# Minibinder mutations at the interface with CsoR

The target was the bacterial copper-sensing transcriptional repressor CsoR.

Target sequence: MNEKKAKALLNFKKAQTHISKIMTMIENDEYCVDIMQQNLAVMGLLKSAQQSIMEGHLNSCFKDAMKTNDEDKQQKMIKEILVVSNWANR

Starting binder sequence: DKELRKLIRQLLKLLALRRSVNAAANAATSKAAKKKLEDAIKKIDKKLDKIIEKFKKYFNRLLDKEFGGDAYDEAAALFDDDDRRRRRRRR

In silico complex, binder last:
Amino acid sequence: MNEKKAKALLNFKKAQTHISKIMTMIENDEYCVDIMQQNLAVMGLLKSAQQSIMEGHLNSCFKDAMKTNDEDKQQKMIKEILVVSNWANR
Amino acid sequence: DKELRKLIRQLLKLLALRRSVNAAANAATSKAAKKKLEDAIKKIDKKLDKIIEKFKKYFNRLLDKEFGGDAYDEAAALFDDDDRRRRRRRR
């Protein structure tokens, strides 16, 4: 497992713990603003995990493919980059 | 979007050059000519590293805006009661 995927896994594990806390806070009828703050922390953790995965991809699979002569693979991976950017711009 | 298209155009130009130089290196008949062309590929690969860093920075900014941009910061500031960590209110 590469370093960027390991960092993303840690952030997902932290998010899982926060989501469990959020569910307990809801069950205990805690103040909605406090629940919302915990949800913002989860969203930040998920964003950081996504950034780590994307960095890992760009520094490994994408970079290695660009340093070859395989034009079909290069075009496929560039197309994937466009798709990922549309996810973020929706 | 315009920034991403610019990066892709720069990348495609380098990839086309890399393929052309590689083909010339494979066809070279002297060791000196072959080595110069292989050194040129190494220079192209260093330029590819720089463009890949720009892609990385672009996507980091894109994801920061999606999840941690002004909208999220403004919402968090509304619920904070001061400006220390996240206890400040109101922008």
């Amino acid at each position: 497992m590469n370093e960027k995927k390991a960092k993303a896994l840690l952030n997902f594990k932290k998010a899982q713990t926060h989501i469990s806390k959020i569910m307990t806070m809801i069950e205990n009828d805690e103040y909605c603003v406090d629940i919302m703050q915990q949800n913002l922390a989860v969203m930040g953790l998920l964003k950081s995990a996504q950034q780590s995965i994307m960095e890992g991809h760009l520094n490994s699979c994408f970079k290695d493919a660009m340093k070859t002569n395989d034009e079909d693979k290069q075009q496929k991976m560039i197309k994937e980059i466009l798709v990922v950017s549309n996810w973020a711009n929706r | 979007d315009k920034e991403l298209r610019k990066l892709i155009r720069q990348l495609l130009k380098l990839l086309a050059l890399r393929r052309s130089v590689n083909a010339a290196a494979n066809a070279a008949t002297s060791k000196a000519a072959k080595k110069k062309l292989e050194d040129a590929i190494k220079k192209i690969d260093k330029k590819l590293d720089k463009i890949i860093e720009k892609f990385k920075k672009y996507f980091n900014r894109l994801l920061d805006k999606e999840f941690g941009g002004d909208a999220y910061d403004e919402a968090a500031a509304l619920f904070d009661d001061d400006d220390r960590r996240r206890r400040r209110r109101r922008r």

All structures and binding outcomes described here were predicted by computation, and none was measured experimentally.

## The margins of the interface

The first mutant of the binder was Leu63→Trp + Arg84→Tyr + Arg88→Ile. Leu63, in helix 2, lay against target Gln50 and Gln51, while the two arginines, in helix 4, had no lasting contact with the target. The mutations were predicted to be tolerated, and the starting design remained the incumbent, the best design so far. Trp63 kept both glutamine contacts and also reached target Met54 and Val84, suggesting room for a large ring. The helix 4 replacements stayed out of contact.

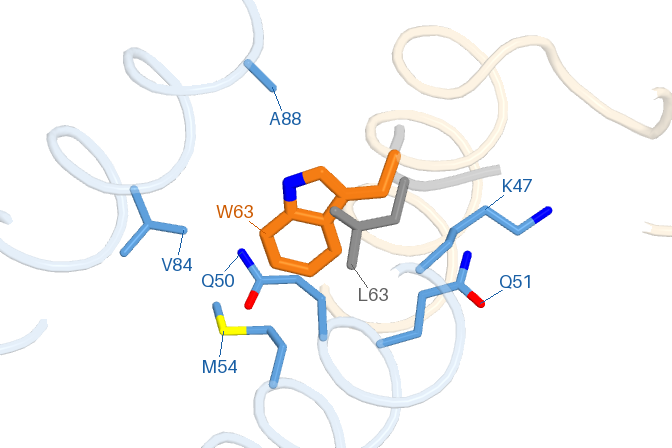
Leu63→Trp near target Gln50, Gln51, Met54 and Val84, with the old side chain gray, the new one orange and target residues blue. These views use one predicted model apiece and draw its polar contacts as dashes; the text goes by what most predictions agree on, which may be fewer bonds.

In Leu4→Tyr + Phe79→Ile + Asp80→Arg + Arg86→Met, the original Leu4 rested on target Leu82 in the incumbent, Phe79 grazed target Gln37, and the other two had no steady partner. This mutant came out behind in the prediction. Tyr4 hydrogen-bonded to the Leu82 backbone and Ile79 settled against Gln37, but binder Ile8 lost target Ile78 and Leu82. The larger ring may have disturbed the neighboring hydrophobic packing of helix 1.

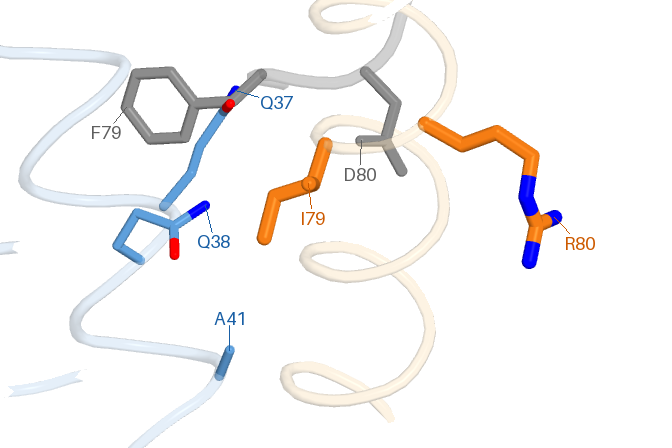
Phe79→Ile and Asp80→Arg near target Gln37, Gln38 and Ala41, with the old binder overlaid on the new pose.

## Helices 1 and 2 along the hydrophobic surface

Leu4→Lys + Leu15→Tyr + Asn22→Ser + Glu66→Leu altered the helix 1 residues touching target Leu82, Met66 and Gln74, and Asn69, respectively, along with a glutamate that brushed target Ala88. Binding was predicted to weaken greatly. Ser22 hydrogen-bonded to Asn69, but Tyr15 exchanged Met66 for target Ala65, and binder Leu11 also lost Met66. The aromatic ring may have fitted this hydrophobic site poorly, though it was not tested alone.

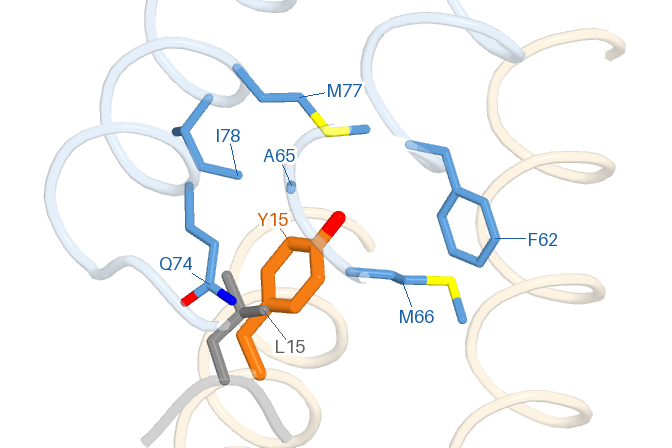
Leu15→Tyr among target Ala65, Met66 and Gln74.

Leu11→Met + Leu15→Gln + Asp64→Gln + Phe67→Arg involved both helices. Leu11 had nestled among target Phe62, Met66 and Ile78, next to Leu15. Asp64 had formed a salt bridge with target Lys47 and a hydrogen bond to Gln51, and Phe67 had leaned on Lys47. The mutant fell far behind in the prediction, with no reliable placement on the target. Plausible causes were a polar amide beside Met66 and a more positive surface facing Lys47.

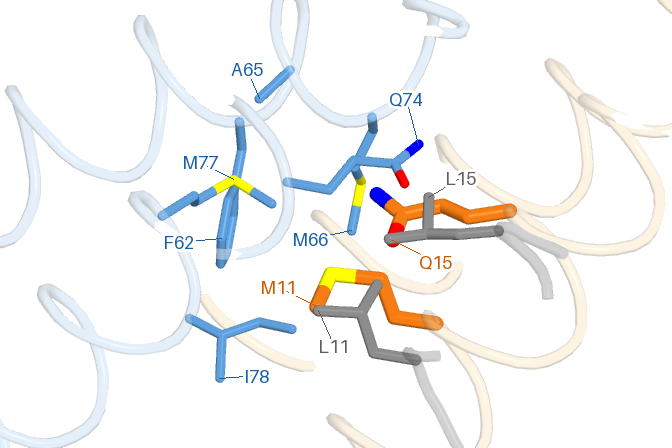
Leu11→Met and Leu15→Gln near target Phe62, Met66, Gln74 and Ile78.

Next came Leu15→Val + Glu53→Asp + Leu63→Gln. The leucines had their contacts with target Met66 and Gln74 and with Gln50 and Gln51, while Glu53 skimmed target Asn59. Predicted binding was essentially unchanged, and the incumbent stayed. Val15 retained both partners, binder Leu48 now met Met66, and Gln63 kept only Gln51. A smaller aliphatic residue apparently sufficed at position 15, and position 63 could accept a polar one.

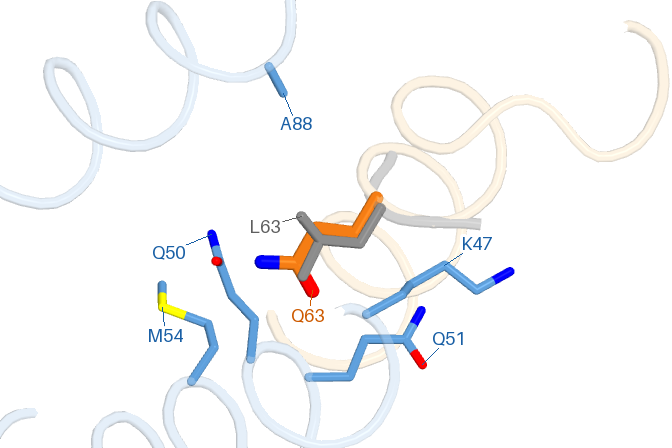
Leu63→Gln beside target Gln50 and Gln51.

Leu15→Phe + Phe59→Met + Asp64→Glu + Arg86→Leu changed the residues facing target Met66 and Lys47, a noncontacting arginine, and Phe59, which sat among target Met54, Ile81, Val84 and Ser85. The set was predicted to be highly damaging. Met59 kept the same neighbors and Glu64 kept the salt bridge, though not the Gln51 hydrogen bond. Phe15 left Met66 for target Met77, and binder Arg18 and Arg19 lost polar bonds to target Lys67 and Glu71. As with tyrosine, a ring at position 15 may have shifted helix 1.

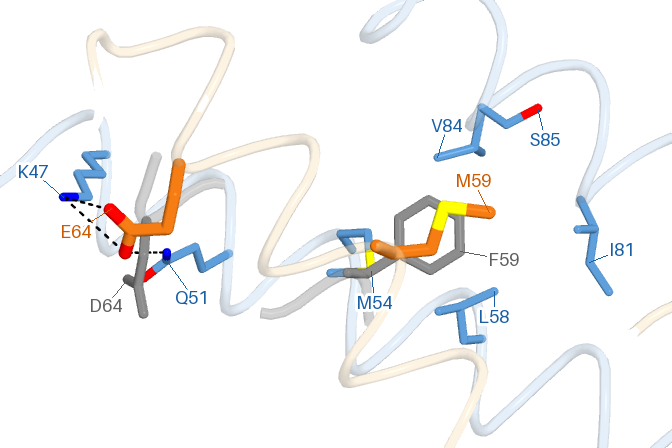
Phe59→Met and Asp64→Glu near target Lys47, Gln51, Met54, Ile81 and Val84.

The mutant Leu4→Phe + Ile52→Val + Leu63→Arg + Glu66→Gln included Ile52, which lay against target Leu58, Phe62 and Lys63. The other three had bordered target Leu82, the Gln50–Gln51 pair and Ala88. It was predicted to bind more weakly. Val52 retained its partners and Phe4 added target Ile81 and Ser85, yet binder Ile8 again lost Ile78 and Leu82, as it had with Tyr4. Arg63 also came against target Lys47, a potentially unfavorable pairing of like charges.

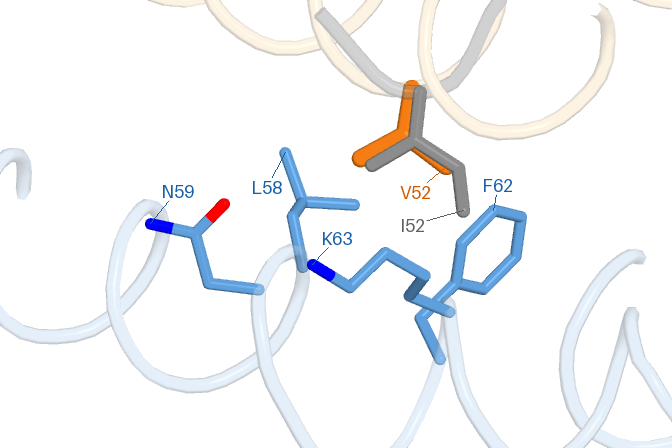
Ile52→Val against target Leu58, Phe62 and Lys63.

Leu11→Met + Arg19→His + Asp45→Tyr + Asn60→Trp replaced the leucine beside target Phe62 and three polar residues. Arg19 had bonded to target Glu71 and Gln74, Asp45 had adjoined target Lys67, and Asn60 had hydrogen-bonded to target Gln51 and Glu55. These mutations were predicted to weaken binding severely, and the docking geometry was uncertain. Histidine, being shorter and mostly neutral, would be unlikely to sustain the Glu71 salt bridge, but any of the mutations could have contributed.

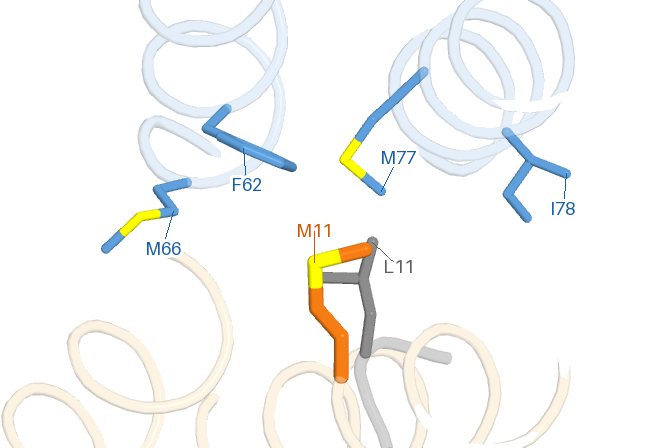
Leu11→Met near target Phe62, Met66 and Ile78.

Leu11→Phe + Leu15→Tyr + Arg87→Gln substituted both leucines flanking target Met66, together with an arginine that had no stable contact. The prediction put this mutant far behind, without a dependable binding mode. Two rings on successive turns of helix 1 probably crowded a surface that accommodated aliphatic side chains.

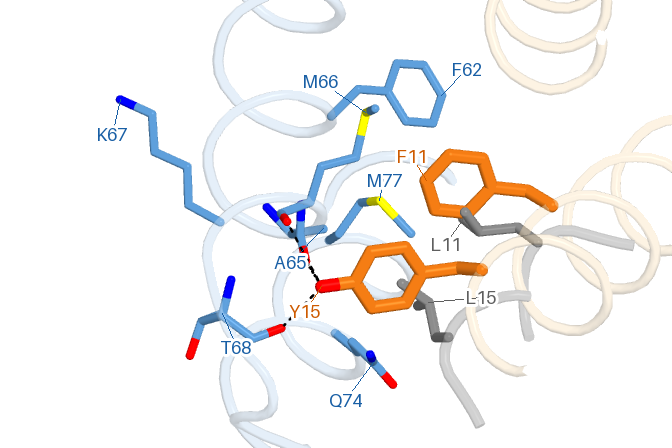
Leu11→Phe and Leu15→Tyr near target Phe62, Met66 and Gln74.

In Leu48→Phe + Phe59→Arg + Glu66→Met + Phe79→Leu, only Phe59 had been closely engaged, with target Met54, Ile81, Val84 and Ser85. The others had marginal contacts, including Leu48 with target Met66 and Lys67. Much weaker binding was predicted, and no trustworthy arrangement of the complex emerged. Placing a charge in the largely nonpolar site of Phe59 was the likeliest cause.

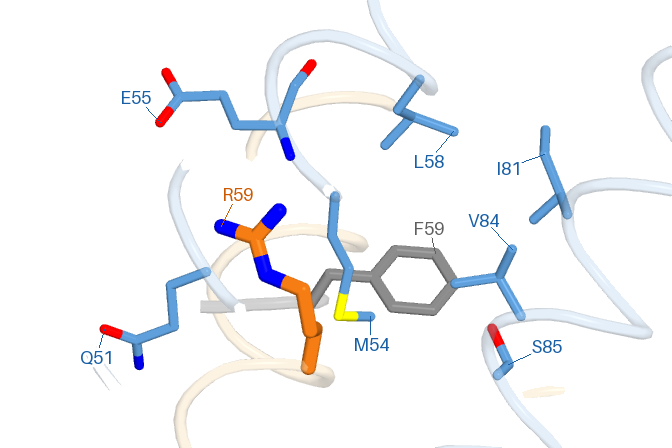
Phe59→Arg near target Met54, Leu58, Ile81 and Val84.

## Polar contacts along the helices

Leu12→Val + Arg18→Lys + Asp64→Phe + Phe79→Leu changed two polar anchors: Arg18, which lay along target Lys67 and bonded to its backbone, and Asp64, the partner of target Lys47 and Gln51. Leu12 and Phe79 only grazed the target. The combination was predicted to be very damaging. Lys18 kept the hydrogen bond but not the packing, Phe64 scarcely reached the former partners of Asp64, and binder Asn22 lost target Asn69. Losses at both ends of the interface may have added up.

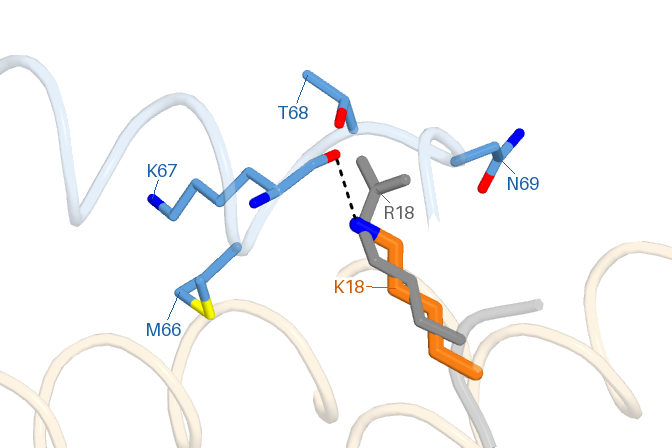
Arg18→Lys beside target Met66, Lys67, Thr68 and Asn69.

Asn22→Ser + Asp45→Glu + Lys56→His + Phe67→Gln affected residues touching target Asn69, Lys67, Glu55 and Lys47, respectively. The mutant came out far behind in the prediction. Ser22 lost steady contact, Glu45 drew away from Lys67, and Gln67 stayed on Lys47. His56 left Glu55 for target Leu58 and a hydrogen bond to Asn59. Removing a positive charge beside Glu55 may have mattered, but the contacts did not clearly explain so large a loss.

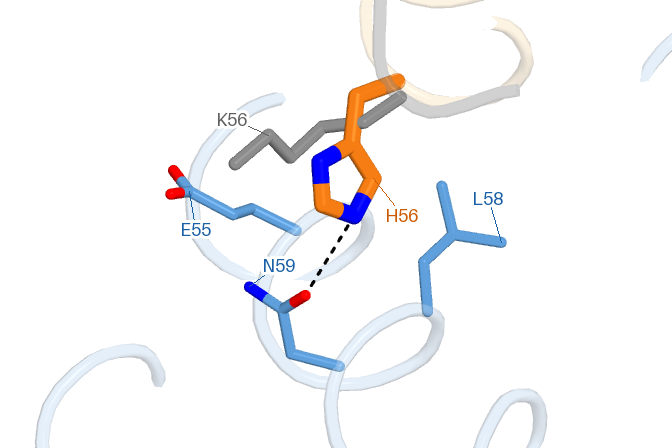
Lys56→His near target Glu55, Leu58 and Asn59.

Asn22→Ser + Asn60→Lys + Glu66→Val + Phe79→Leu replaced the asparagines contacting target Asn69 and the Gln51–Glu55 pair, plus the light contacts with Ala88 and Gln37. The mutations were predicted to be tolerated but were not carried forward. Ser22 hydrogen-bonded to Asn69, Val66 met Ala88, Leu79 had no steady partner, and Lys60 rested on Gln51 without hydrogen bonds. Small gains and losses may have balanced, and neither Ser22 nor Leu79 alone seemed to explain the earlier declines.

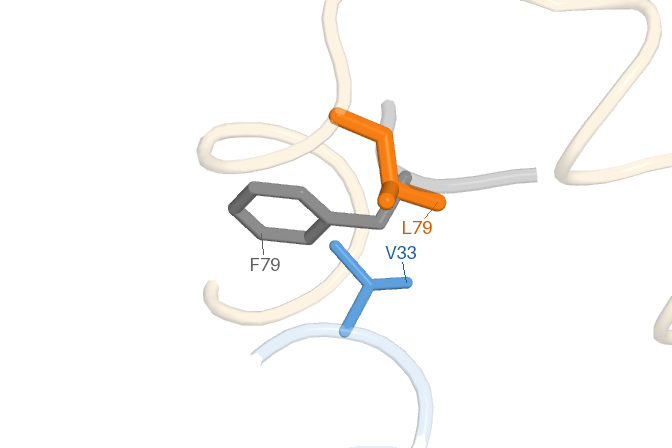
Phe79→Leu with target Val33, with the old binder overlaid on the new pose.

## Helix 2 and the segment beyond it

In Phe55→Leu + Leu63→Trp + Arg89→Asn, the original Phe55 contacted target Leu58 and Ile81, Leu63 contacted target Gln50 and Gln51, and Arg89 had no steady partner. This mutant was predicted to bind more tightly and became the incumbent. Leu55 kept Ile81 and exchanged Leu58 for target Phe62, while Trp63 again reached Met54 and Val84. Because the earlier Trp63 mutant was neutral, a better fit of Leu55 was a plausible explanation, although no mutant isolated it.

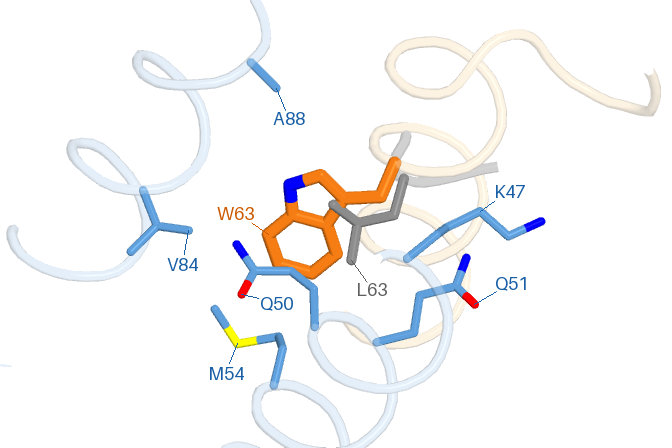
Leu63→Trp near target Gln50, Gln51, Met54 and Val84.

Asn60→Arg + Glu66→Val + Asp70→Val + Ala71→Glu was built on that design. Asn60 touched and hydrogen-bonded to target Gln51, Glu66 lay on target Ala88, and the two loop residues had no lasting contacts. The set was predicted to be advantageous, and all four mutations entered the incumbent. Arg60 formed a salt bridge with target Glu55, which binder Lys56 gave up, and Val66 stayed on Ala88. Val70 met target Met43 and Gly44 and made a backbone hydrogen bond with Lys47, which also paired with binder Glu71. Binder Tyr58 gained a hydrogen bond to target Ser85. Recruiting the loop through hydrophobic and charge complementarity probably helped, but credit could not be divided.

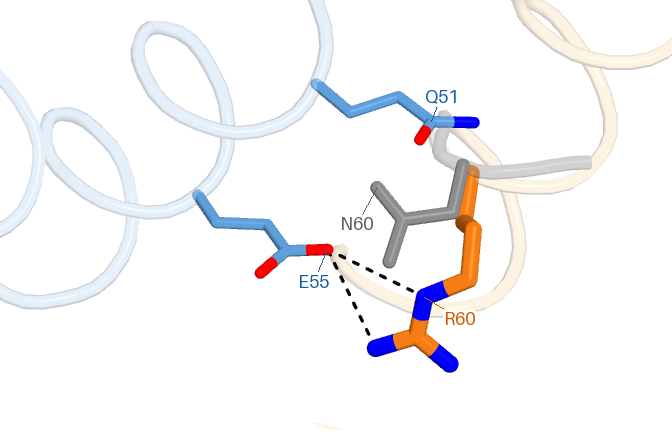
Asn60→Arg beside target Gln51 and Glu55.

Asp64→Leu + Ala76→Asn + Phe79→Trp + Asp80→Ser followed. Asp64 still bonded to target Lys47 and Gln51, Phe79 now lay among target His18, Lys21, Met25 and Gln38, and Ala76 and Asp80 brushed that region. The prediction showed no appreciable change, so the incumbent was retained. Leu64 only skimmed Lys47, Trp79 kept just His18 and Lys21, and Asn76 and Ser80 had no steady partners. Binder Glu71 may have made the Asp64 salt bridge dispensable in this background.

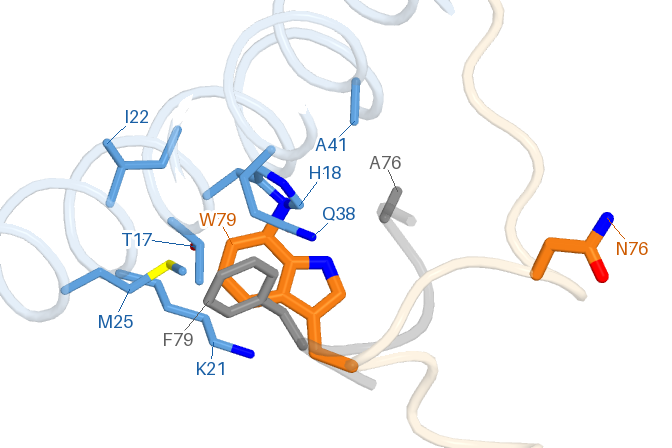
Phe79→Trp and Ala76→Asn near target His18, Lys21, Met25 and Gln38.

Leu15→Pro + Tyr58→Phe + Arg60→Leu + Glu71→Gln replaced the leucine on target Met66 and Gln74 and the polar partners of target Ser85, Glu55 and Lys47. The mutant was predicted to bind far more weakly. Phe58 stayed on Ser85 without the hydrogen bond, and neither Leu60 nor Gln71 could form a salt bridge. Pro15 kept its neighbors, but binder Asn22 lost target Asn69. Proline may have distorted helix 1, compounding the polar losses.

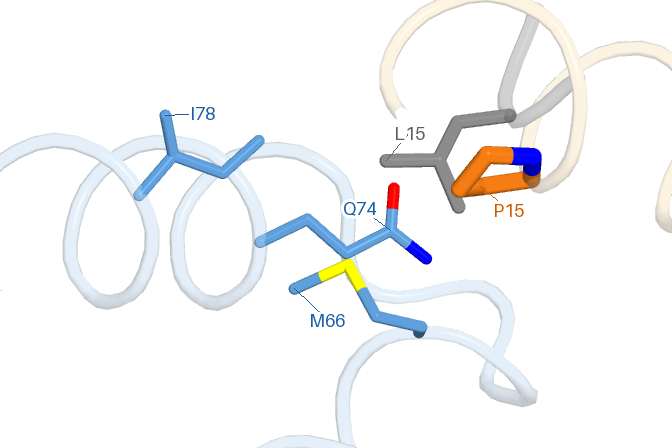
Leu15→Pro near target Met66, Gln74 and Ile78.

## The interface as a whole

The best design carried Phe55→Leu + Asn60→Arg + Leu63→Trp + Glu66→Val + Asp70→Val + Ala71→Glu + Arg89→Asn. It came out ahead of the starting binder in the prediction, with a confidently modelled interface.

Final binder sequence: DKELRKLIRQLLKLLALRRSVNAAANAATSKAAKKKLEDAIKKIDKKLDKIIEKLKKYFRRLWDKVFGGVEYDEAAALFDDDDRRRRRNRR

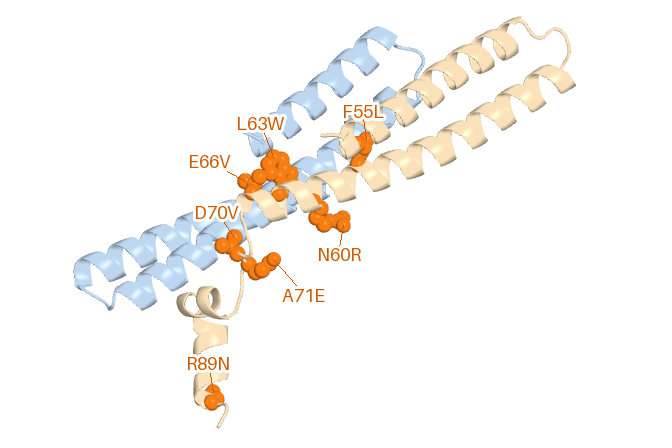
The final complex, with the target pale blue, the binder pale orange and side chains that differ from the start shown as orange spheres.

The predictions favored a mostly aliphatic binder surface of Leu4, Ile8, Leu11, Leu15, Ile52 and Leu55 against target Leu58, Phe62, Met66, Ile78, Ile81 and Leu82. Rings suited other sites: binder Phe59 among target Met54, Ile81 and Val84, Trp63 at the more permissive Gln50–Gln51 edge, and Phe67 by target Lys47. Beyond helix 2, binder Val70 and Tyr72 covered the region around target Gly44, and Phe79 reached target His18 and Met25.

Around this core, the predictions favored complementary polar groups. Binder Arg19 and Arg60 paired with target Glu71 and Glu55, while binder Asp49 paired with target Lys67, and binder Asp64 and Glu71 with target Lys47. Binder Arg18 and Tyr58 supplied hydrogen bonds to the target Lys67 backbone and Ser85.

Since mutations came in groups, the warnings are inferences. The predictions disfavored rings or lysine at binder position 4, replacement of Leu11 or Phe59, and aromatic, polar or proline residues at position 15, where valine was tolerated. They also argued against placing arginine beside target Lys47 or removing several polar anchors at once.